Substitutions in a nanobody against a C1q domain-containing protein

The target was a C1q domain-containing protein from Pinctada imbricata, possibly a single domain of it: MTRNLKAPSPIYFSATLSSTFITTKSSDILVYNNVITNKGNGYNPSNGTFVCPRDGTYLIAYSVLNKRQNTLHAYLRINGSDKIKAVARGDHTFTSAERVSIHELRKGDQVNVIVSEQGSQVFGYSFSNFAATYIPG

The starting nanobody, numbered sequentially along its chain: EVQLQESGGGLVQAGGSLRLSCAASGSLSNILFRGWYRQAPGKQREVVAVILRNGIPLYVDSVKGRFTISRDNAKNTVYLQMNSLKPEDTAVYYCNVFDFPTMRLGEWGKGTLVTVSS

Predicted complex (target, then binder):
Amino acid sequence: MTRNLKAPSPIYFSATLSSTFITTKSSDILVYNNVITNKGNGYNPSNGTFVCPRDGTYLIAYSVLNKRQNTLHAYLRINGSDKIKAVARGDHTFTSAERVSIHELRKGDQVNVIVSEQGSQVFGYSFSNFAATYIPG
Amino acid sequence: EVQLQESGGGLVQAGGSLRLSCAASGSLSNILFRGWYRQAPGKQREVVAVILRNGIPLYVDSVKGRFTISRDNAKNTVYLQMNSLKPEDTAVYYCNVFDFPTMRLGEWGKGTLVTVSS
């Protein structure tokens, strides 16, 4: 017997990079353009930004795979504020960094992944991803 | 189907500690994460901590540094070690699982009451 007749509708997205992304300016937004799923339509693959559709707690993950000689610094950016840093070292091999975190978001909050360095290459072919899910409570 | 049983709640003074347990039976193969939730009187149920399939623990800000989520895979049990308890931690605590294909939580149990007195 359920005490809740209607659970909140699920919200989640998952997107990858279809090809290698090359940053063209400092603090450039990584546009994960290849949408795997986008329940609740909060993720925009044209600009790489999740716009929070409903107040709540979200589990958010991103990854970057650096195939470069130069170290790559990435951040989870929430409303223009850089939060969860990842560092993928430039040591002549494939180097990845992944971060998972939970955040309390309000409707309209904007979340994306940025890379500090201009000219960075983030390997595509679905090796790098950006995803989030609402955690019902 | 996964069945869950919470235990370990009780009355404790502020500054004290409690350890909650969540035993599970059934298959966990489709579970993306397991977690602890709480519902204080007159408030919405909220997530407190989750532990991912790979063992990474995540916490809401209000409990970081005070609570520790952990698991024992041999016993199919998830724990919540709650230290430095405050009166605002008073709530019924529930555990649940988050299923990947459906992207939904499982059925809620009765929970376990934690009361923190000043």

All structures were computed, and whether a substitution strengthened, weakened or maintained binding was likewise predicted, not measured.

The first variant had serine in place of the nanobody's Leu58, in CDR2, and the modelled interface deteriorated. The leucine had lain against the target's Leu59, Val100, Ser101 and Ile102, a largely hydrophobic stretch of strand surface. With serine, the model found no reliable placement for the nanobody. A small polar side chain presumably covered too little of that surface to hold this design in position.

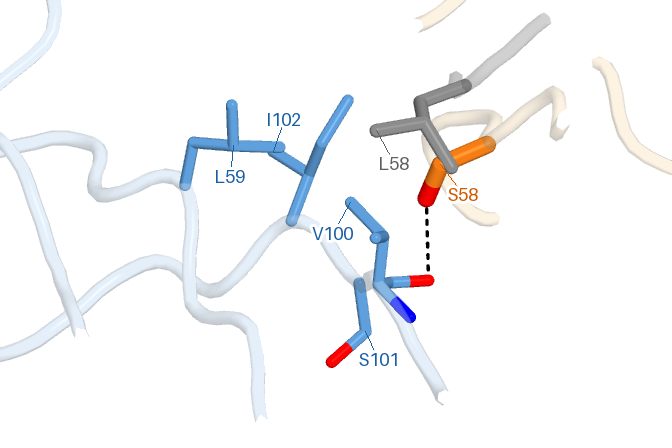
Serine in place of Leu58 beside target Leu59, Val100, Ser101 and Ile102, with the old side chain gray, the new one orange and the target's residues blue. In every panel, a dashed line is a polar contact in that particular model; the text goes by what most predictions agree on, which may be fewer bonds.

Next came proline in place of Leu52, in CDR2, together with isoleucine in place of Met103, in CDR3. This variant was less likely to bind, by the model. Leu52 had touched the target's Val100, and Met103 its Tyr12 and Thr133, but now no dependable complex emerged. Proline restricts the backbone, and isoleucine is shorter and stiffer than methionine, so either could have been responsible.

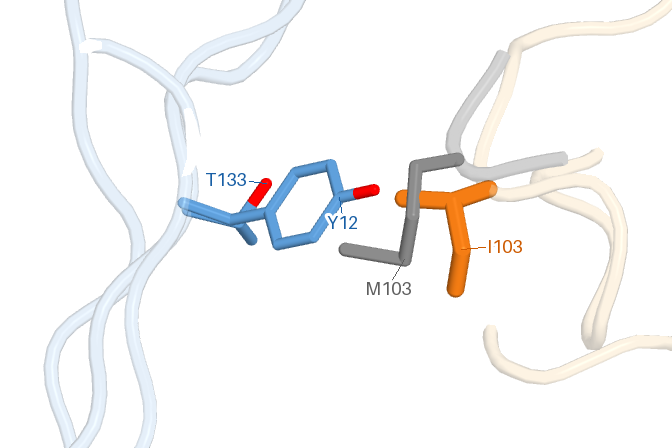
Isoleucine in place of Met103 near target Tyr12 and Thr133, with the variant overlaid on the earlier design's pose.

With threonine in place of Phe33, in CDR1, the modelled interface deteriorated. The phenyl ring had rested on the target's Leu59 and Ile135, and without it the binding position became uncertain. Threonine was probably too small and polar to stand in for a ring among these oily side chains.

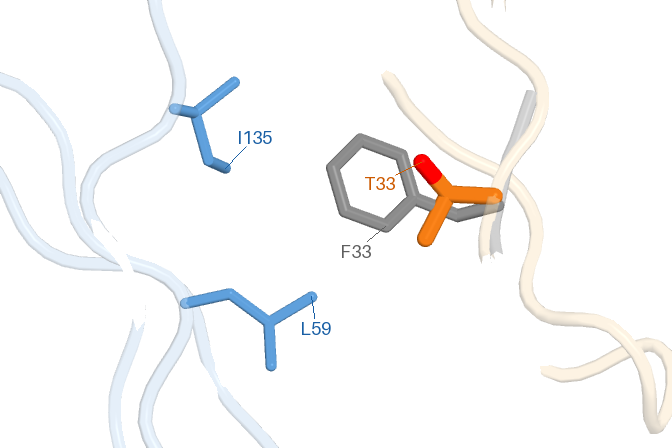
Threonine in place of Phe33 near target Leu59 and Ile135, with the variant overlaid on the earlier design's pose.

Threonine in place of Leu28, in CDR1, was combined with arginine in place of Met103. By the model, this variant was far more likely to bind, and it became the working design. Position 28 made no lasting contact with either side chain. Arg103 kept methionine's contact with the target's Tyr12 and met Pro10 instead of Thr133. Elsewhere, the nanobody's Leu52 reached target Leu59, while its Arg45 left Gly137 and its Val47 left Ile135.

Arginine offers a long stalk that can lie along a ring, ending in a charged group that can donate hydrogen bonds. That made it a plausible contributor, although this variant alone could not separate the two substitutions.

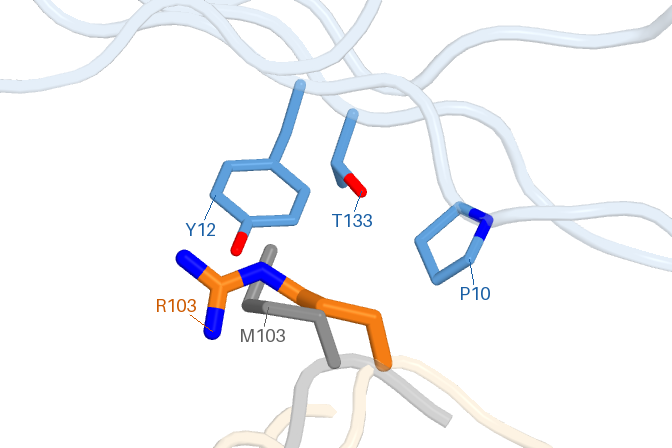
Arginine in place of Met103, with target Pro10, Tyr12 and Thr133.

Leucine in place of Phe98, in CDR3, came next. The modelled interface improved, and the working design now carried Thr28, Leu98 and Arg103. Both side chains packed against the target's Pro136, so the differences lay nearby. The nanobody's framework residue Tyr37 gained a hydrogen bond to the backbone of Pro136 and a contact with Gly137, and its Leu32 took over from Phe33 against target Leu59. The smaller leucine may have let the end of the target chain settle more favorably against the framework.

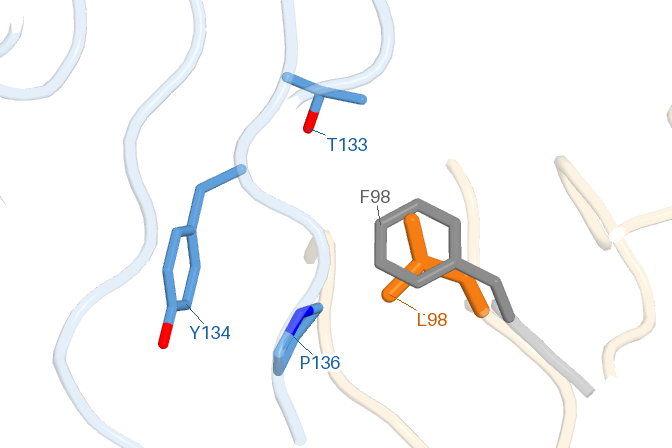
Leucine in place of Phe98, with target Thr133, Tyr134 and Pro136.

Putting methionine back in place of Arg103 made the nanobody much less likely to bind, by the model. In the working design, arginine packed on the target's Tyr12 and now also formed a hydrogen bond with Thr133. Methionine, which has no comparable donor, left the complex without a trustworthy pose. Since Thr28 was still present, this comparison showed that the arginine itself mattered to the prediction.

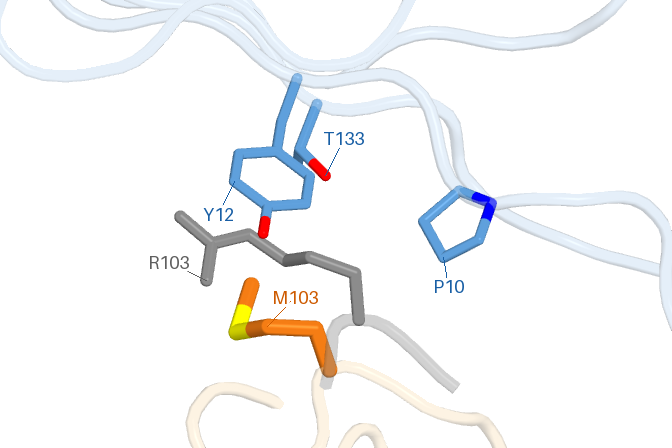
Methionine in place of Arg103 near target Pro10, Tyr12 and Thr133, with the variant overlaid on the earlier design's pose.

Serine in place of Leu58 was then tried on the working design, and the modelled interface held about level. Serine gave up the target's Ser101, kept Val100 and Ile102, and hydrogen-bonded to the backbone of Ile102. The nanobody's Val50 and Val60 also closed on Ile102, and Phe33 returned to target Leu59 as Leu32 and Leu52 left it. Tyr37 lost Gly137.

The same substitution had hurt the starting design. Here, firmer support from CDR3 may have allowed the neighbors to rearrange and compensate. With no net gain, Leu58 stayed.

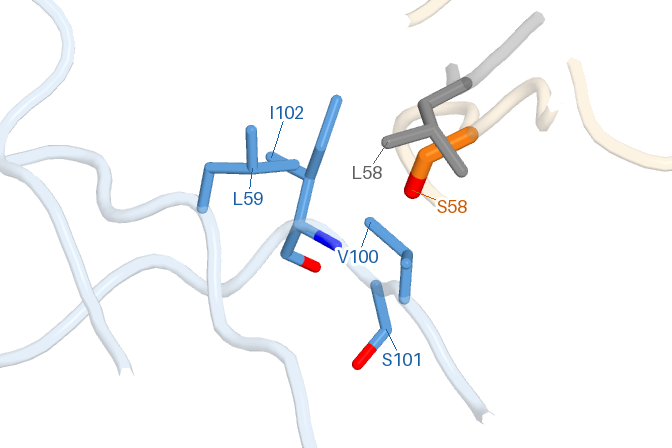
Serine in place of Leu58, with target Leu59, Val100, Ser101 and Ile102.

Phenylalanine in place of the nanobody's Tyr59, in CDR2, left the predicted likelihood of binding essentially unchanged. Either ring only grazed the target's Ile102, so the tyrosine hydroxyl apparently contributed little. The working design kept its tyrosine.

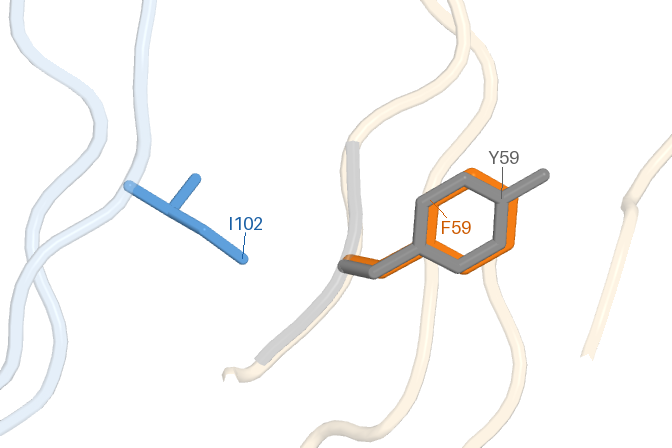
Phenylalanine in place of Tyr59, with target Ile102.

When serine in place of Leu58 was paired with phenylalanine in place of Leu98, the modelled interface deteriorated sharply. The leucines had covered the target's Val100 to Ile102 and its Pro136, respectively, and the variant had no convincing placement. Since serine alone had been tolerated, that tolerance seemed to depend on the arrangement around Leu98. This agreed with the first variant, which also combined Ser58 with Phe98.

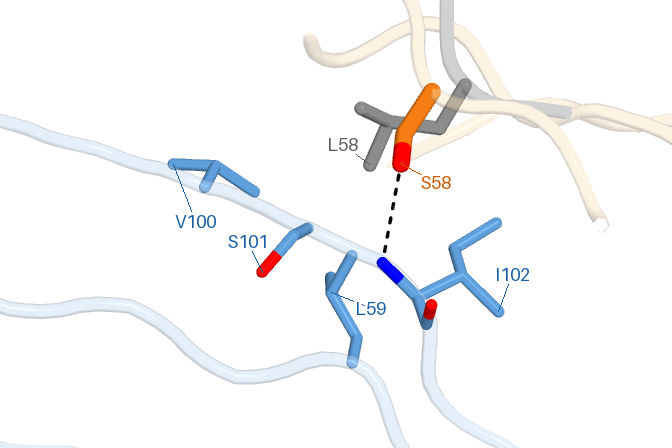
Serine in place of Leu58, with target Leu59, Val100, Ser101 and Ile102.

Another pairing joined serine in place of Leu58 with proline in place of Leu105, in CDR3. The variant was far less likely to bind, by the model. Leu105 had packed against the target's Pro136, and with both leucines replaced the pose could not be established. Proline may have removed that packing or bent the loop, though its effect could not be separated from an added cost of serine.

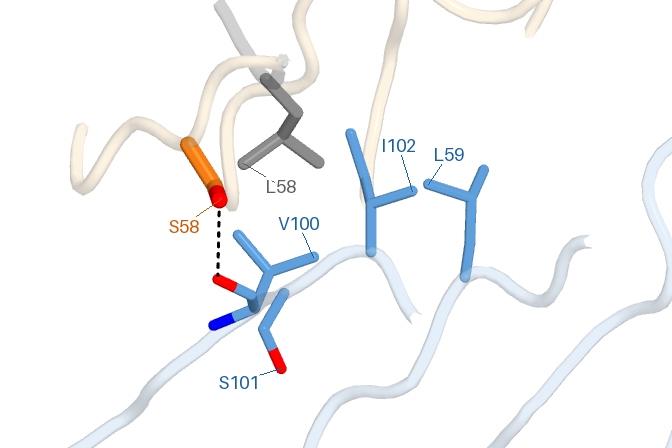
Serine in place of Leu58, shown against target Leu59, Val100, Ser101 and Ile102.

Valine in place of Arg34, in CDR1, came with phenylalanine in place of Leu98. The modelled interface neither improved nor deteriorated appreciably, and the working design stood. Position 34 had no stable target contact before or after. Phe98 touched the target's Thr133 as well as Pro136, but Tyr37 lost its backbone hydrogen bond and the nanobody's Arg104 left Pro10. Meanwhile its Phe33, Arg45 and Val60 picked up target Leu59, Gly137 and Glu104, respectively.

These exchanges may have balanced out. Because leucine had earlier done better than phenylalanine at position 98, Val34 might have compensated indirectly, but it was never tested alone.

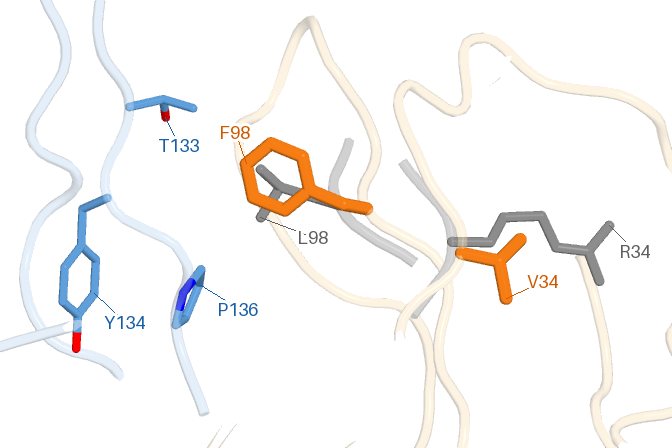
Phenylalanine in place of Leu98 and valine in place of Arg34, with target Thr133, Tyr134 and Pro136.

With tyrosine in place of Arg103, binding became much less likely, by the model. Tyrosine still packed on the target's Tyr12, but the hydrogen bond to Thr133 disappeared, and the neighboring Arg104 lost Pro10. Taken with the methionine result, this suggested that packing on Tyr12 was not enough. The site seemed to suit a flexible side chain that could also present a hydrogen-bond donor to Thr133.

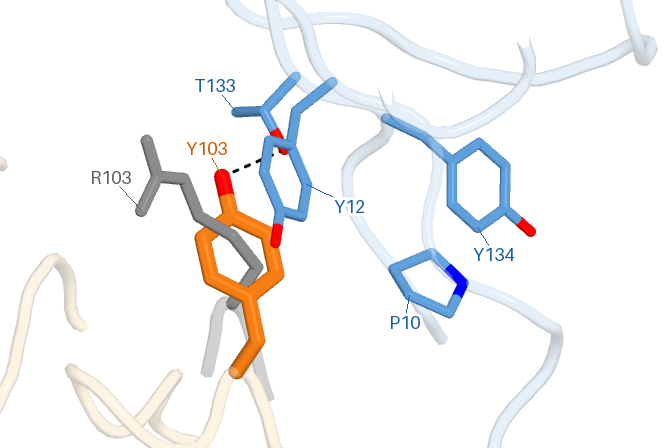
Tyrosine in place of Arg103, with target Pro10, Tyr12, Thr133 and Tyr134.

Glutamate in place of Ile56, in CDR2, was tried alongside proline in place of Leu105. The modelled interface deteriorated greatly. Ile56 had rested on the target's Val100 and Leu105 on Pro136, whereas the variant found no secure position. A charge beside a hydrophobic valine could be costly, and proline had now appeared in two poor variants, but neither substitution was isolated.

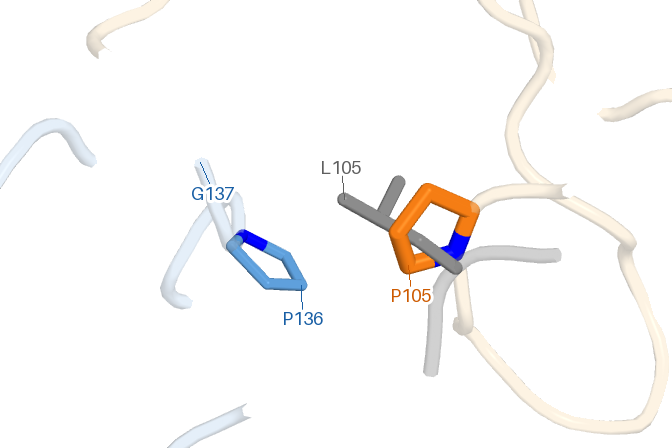
Proline in place of Leu105, with target Pro136 and Gly137.

A variant with phenylalanine in place of Leu52 and tyrosine in place of Leu58 was far less likely to bind, by the model. Leu52 had packed on the target's Leu59 and Val100, and Leu58 on Val100, Ser101 and Ile102. With the rings installed, no credible pose remained. Two bulky side chains converging on Val100 may have crowded the surface, though either alone might have been enough.

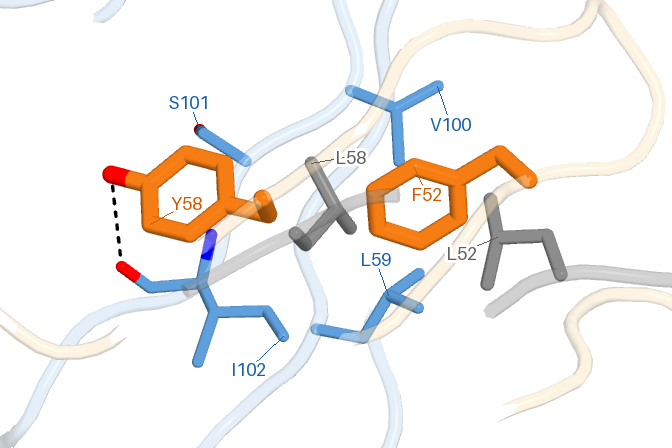
Tyrosine in place of Leu58 and phenylalanine in place of Leu52, with target Leu59, Val100, Ser101 and Ile102.

Phenylalanine in place of Leu58, on its own, caused a large deterioration of the modelled interface. Leucine's fit along the target's Val100 to Ile102 gave way to an unresolved binding position. Phenylalanine is also hydrophobic, so size or shape was the likelier problem. In this working design, the position had accepted a smaller side chain but not a ring.

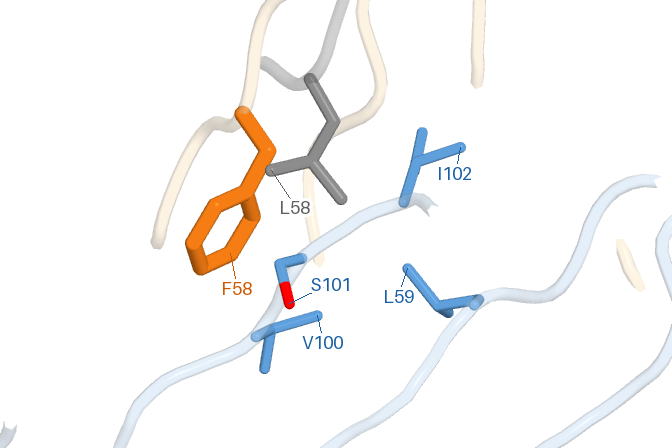
Phenylalanine in place of Leu58, with target Leu59, Val100, Ser101 and Ile102.

Isoleucine in place of Leu98 made binding far less likely, by the model. It still touched the target's Pro136, but contacts shifted farther away. The nanobody's Leu52 and Ile56 both came off Val100, and Leu58 replaced Leu32 against target Leu59. Isoleucine matches leucine in size but branches closer to the backbone, which may have altered how the nanobody sat. The local contact did not explain so large a loss.

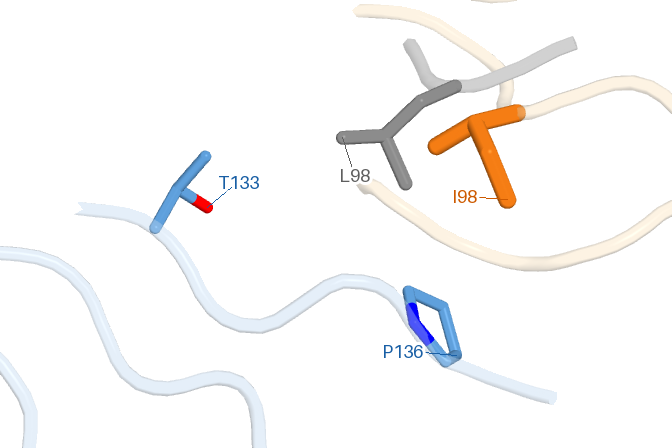
Isoleucine in place of Leu98, with target Thr133 and Pro136.

With arginine in place of the nanobody's Tyr59, the modelled interface was about as good as before. Tyrosine's slight brush with the target's Ile102 vanished, and arginine made no persistent contact. As with phenylalanine, this position appeared to lie at the margin of the interface, and the substitution was not kept.

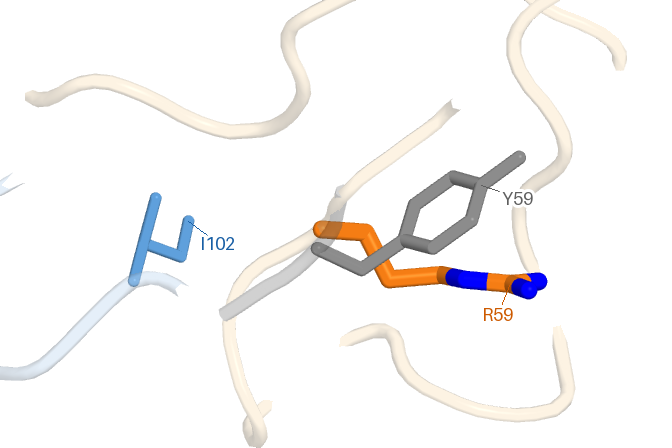
Arginine in place of Tyr59, with target Ile102.

The best design overall therefore had threonine in place of Leu28, leucine in place of Phe98 and arginine in place of Met103. By the model it was far more likely to bind than the starting nanobody, although its interface was predicted with only moderate confidence.

Its sequence was: EVQLQESGGGLVQAGGSLRLSCAASGSTSNILFRGWYRQAPGKQREVVAVILRNGIPLYVDSVKGRFTISRDNAKNTVYLQMNSLKPEDTAVYYCNVLDFPTRRLGEWGKGTLVTVSS

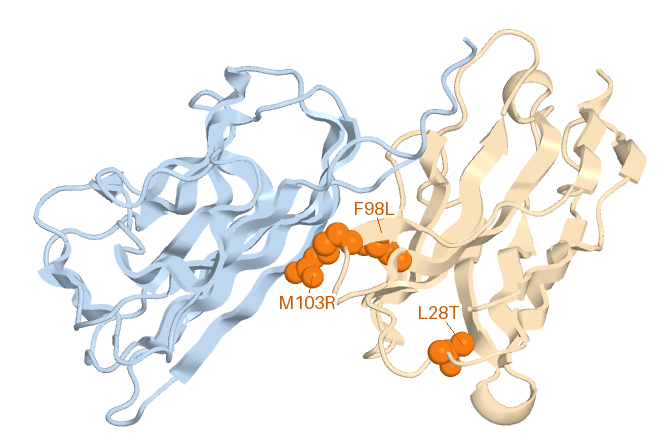
The whole final complex, with the target pale blue, the nanobody pale orange and the side chains that differ from the start shown as orange spheres.

For this target, the predictions favored hydrophobic side chains of suitable shape, supported by well-placed hydrogen bonds. The nanobody's Leu32, Leu52, Ile56 and Leu58 covered the target's strand surface at Leu59 and Val100 to Ile102, while its Phe33 and Val47 met Ile135, with Val47 also on Thr57. Its Leu98 and Leu105 packed on target Pro136, whose backbone accepted a hydrogen bond from Tyr37. Arg103 was the preferred partner for the target's Tyr12 and Thr133, with Arg104 alongside on Pro10.

The predictions argued against methionine or tyrosine at nanobody position 103, isoleucine at 98, a ring at 58 and, in the starting design, threonine at 33. Serine at 58 was tolerated only as a lone change with Leu98 and Arg103 present. Proline at 52 or 105, phenylalanine at 52, glutamate at 56 and isoleucine at 103 were suspect, but appeared only in combinations. The nanobody's position 59 had room for variation, while the model favored keeping the leucines at 58 and 98 and the arginine at 103.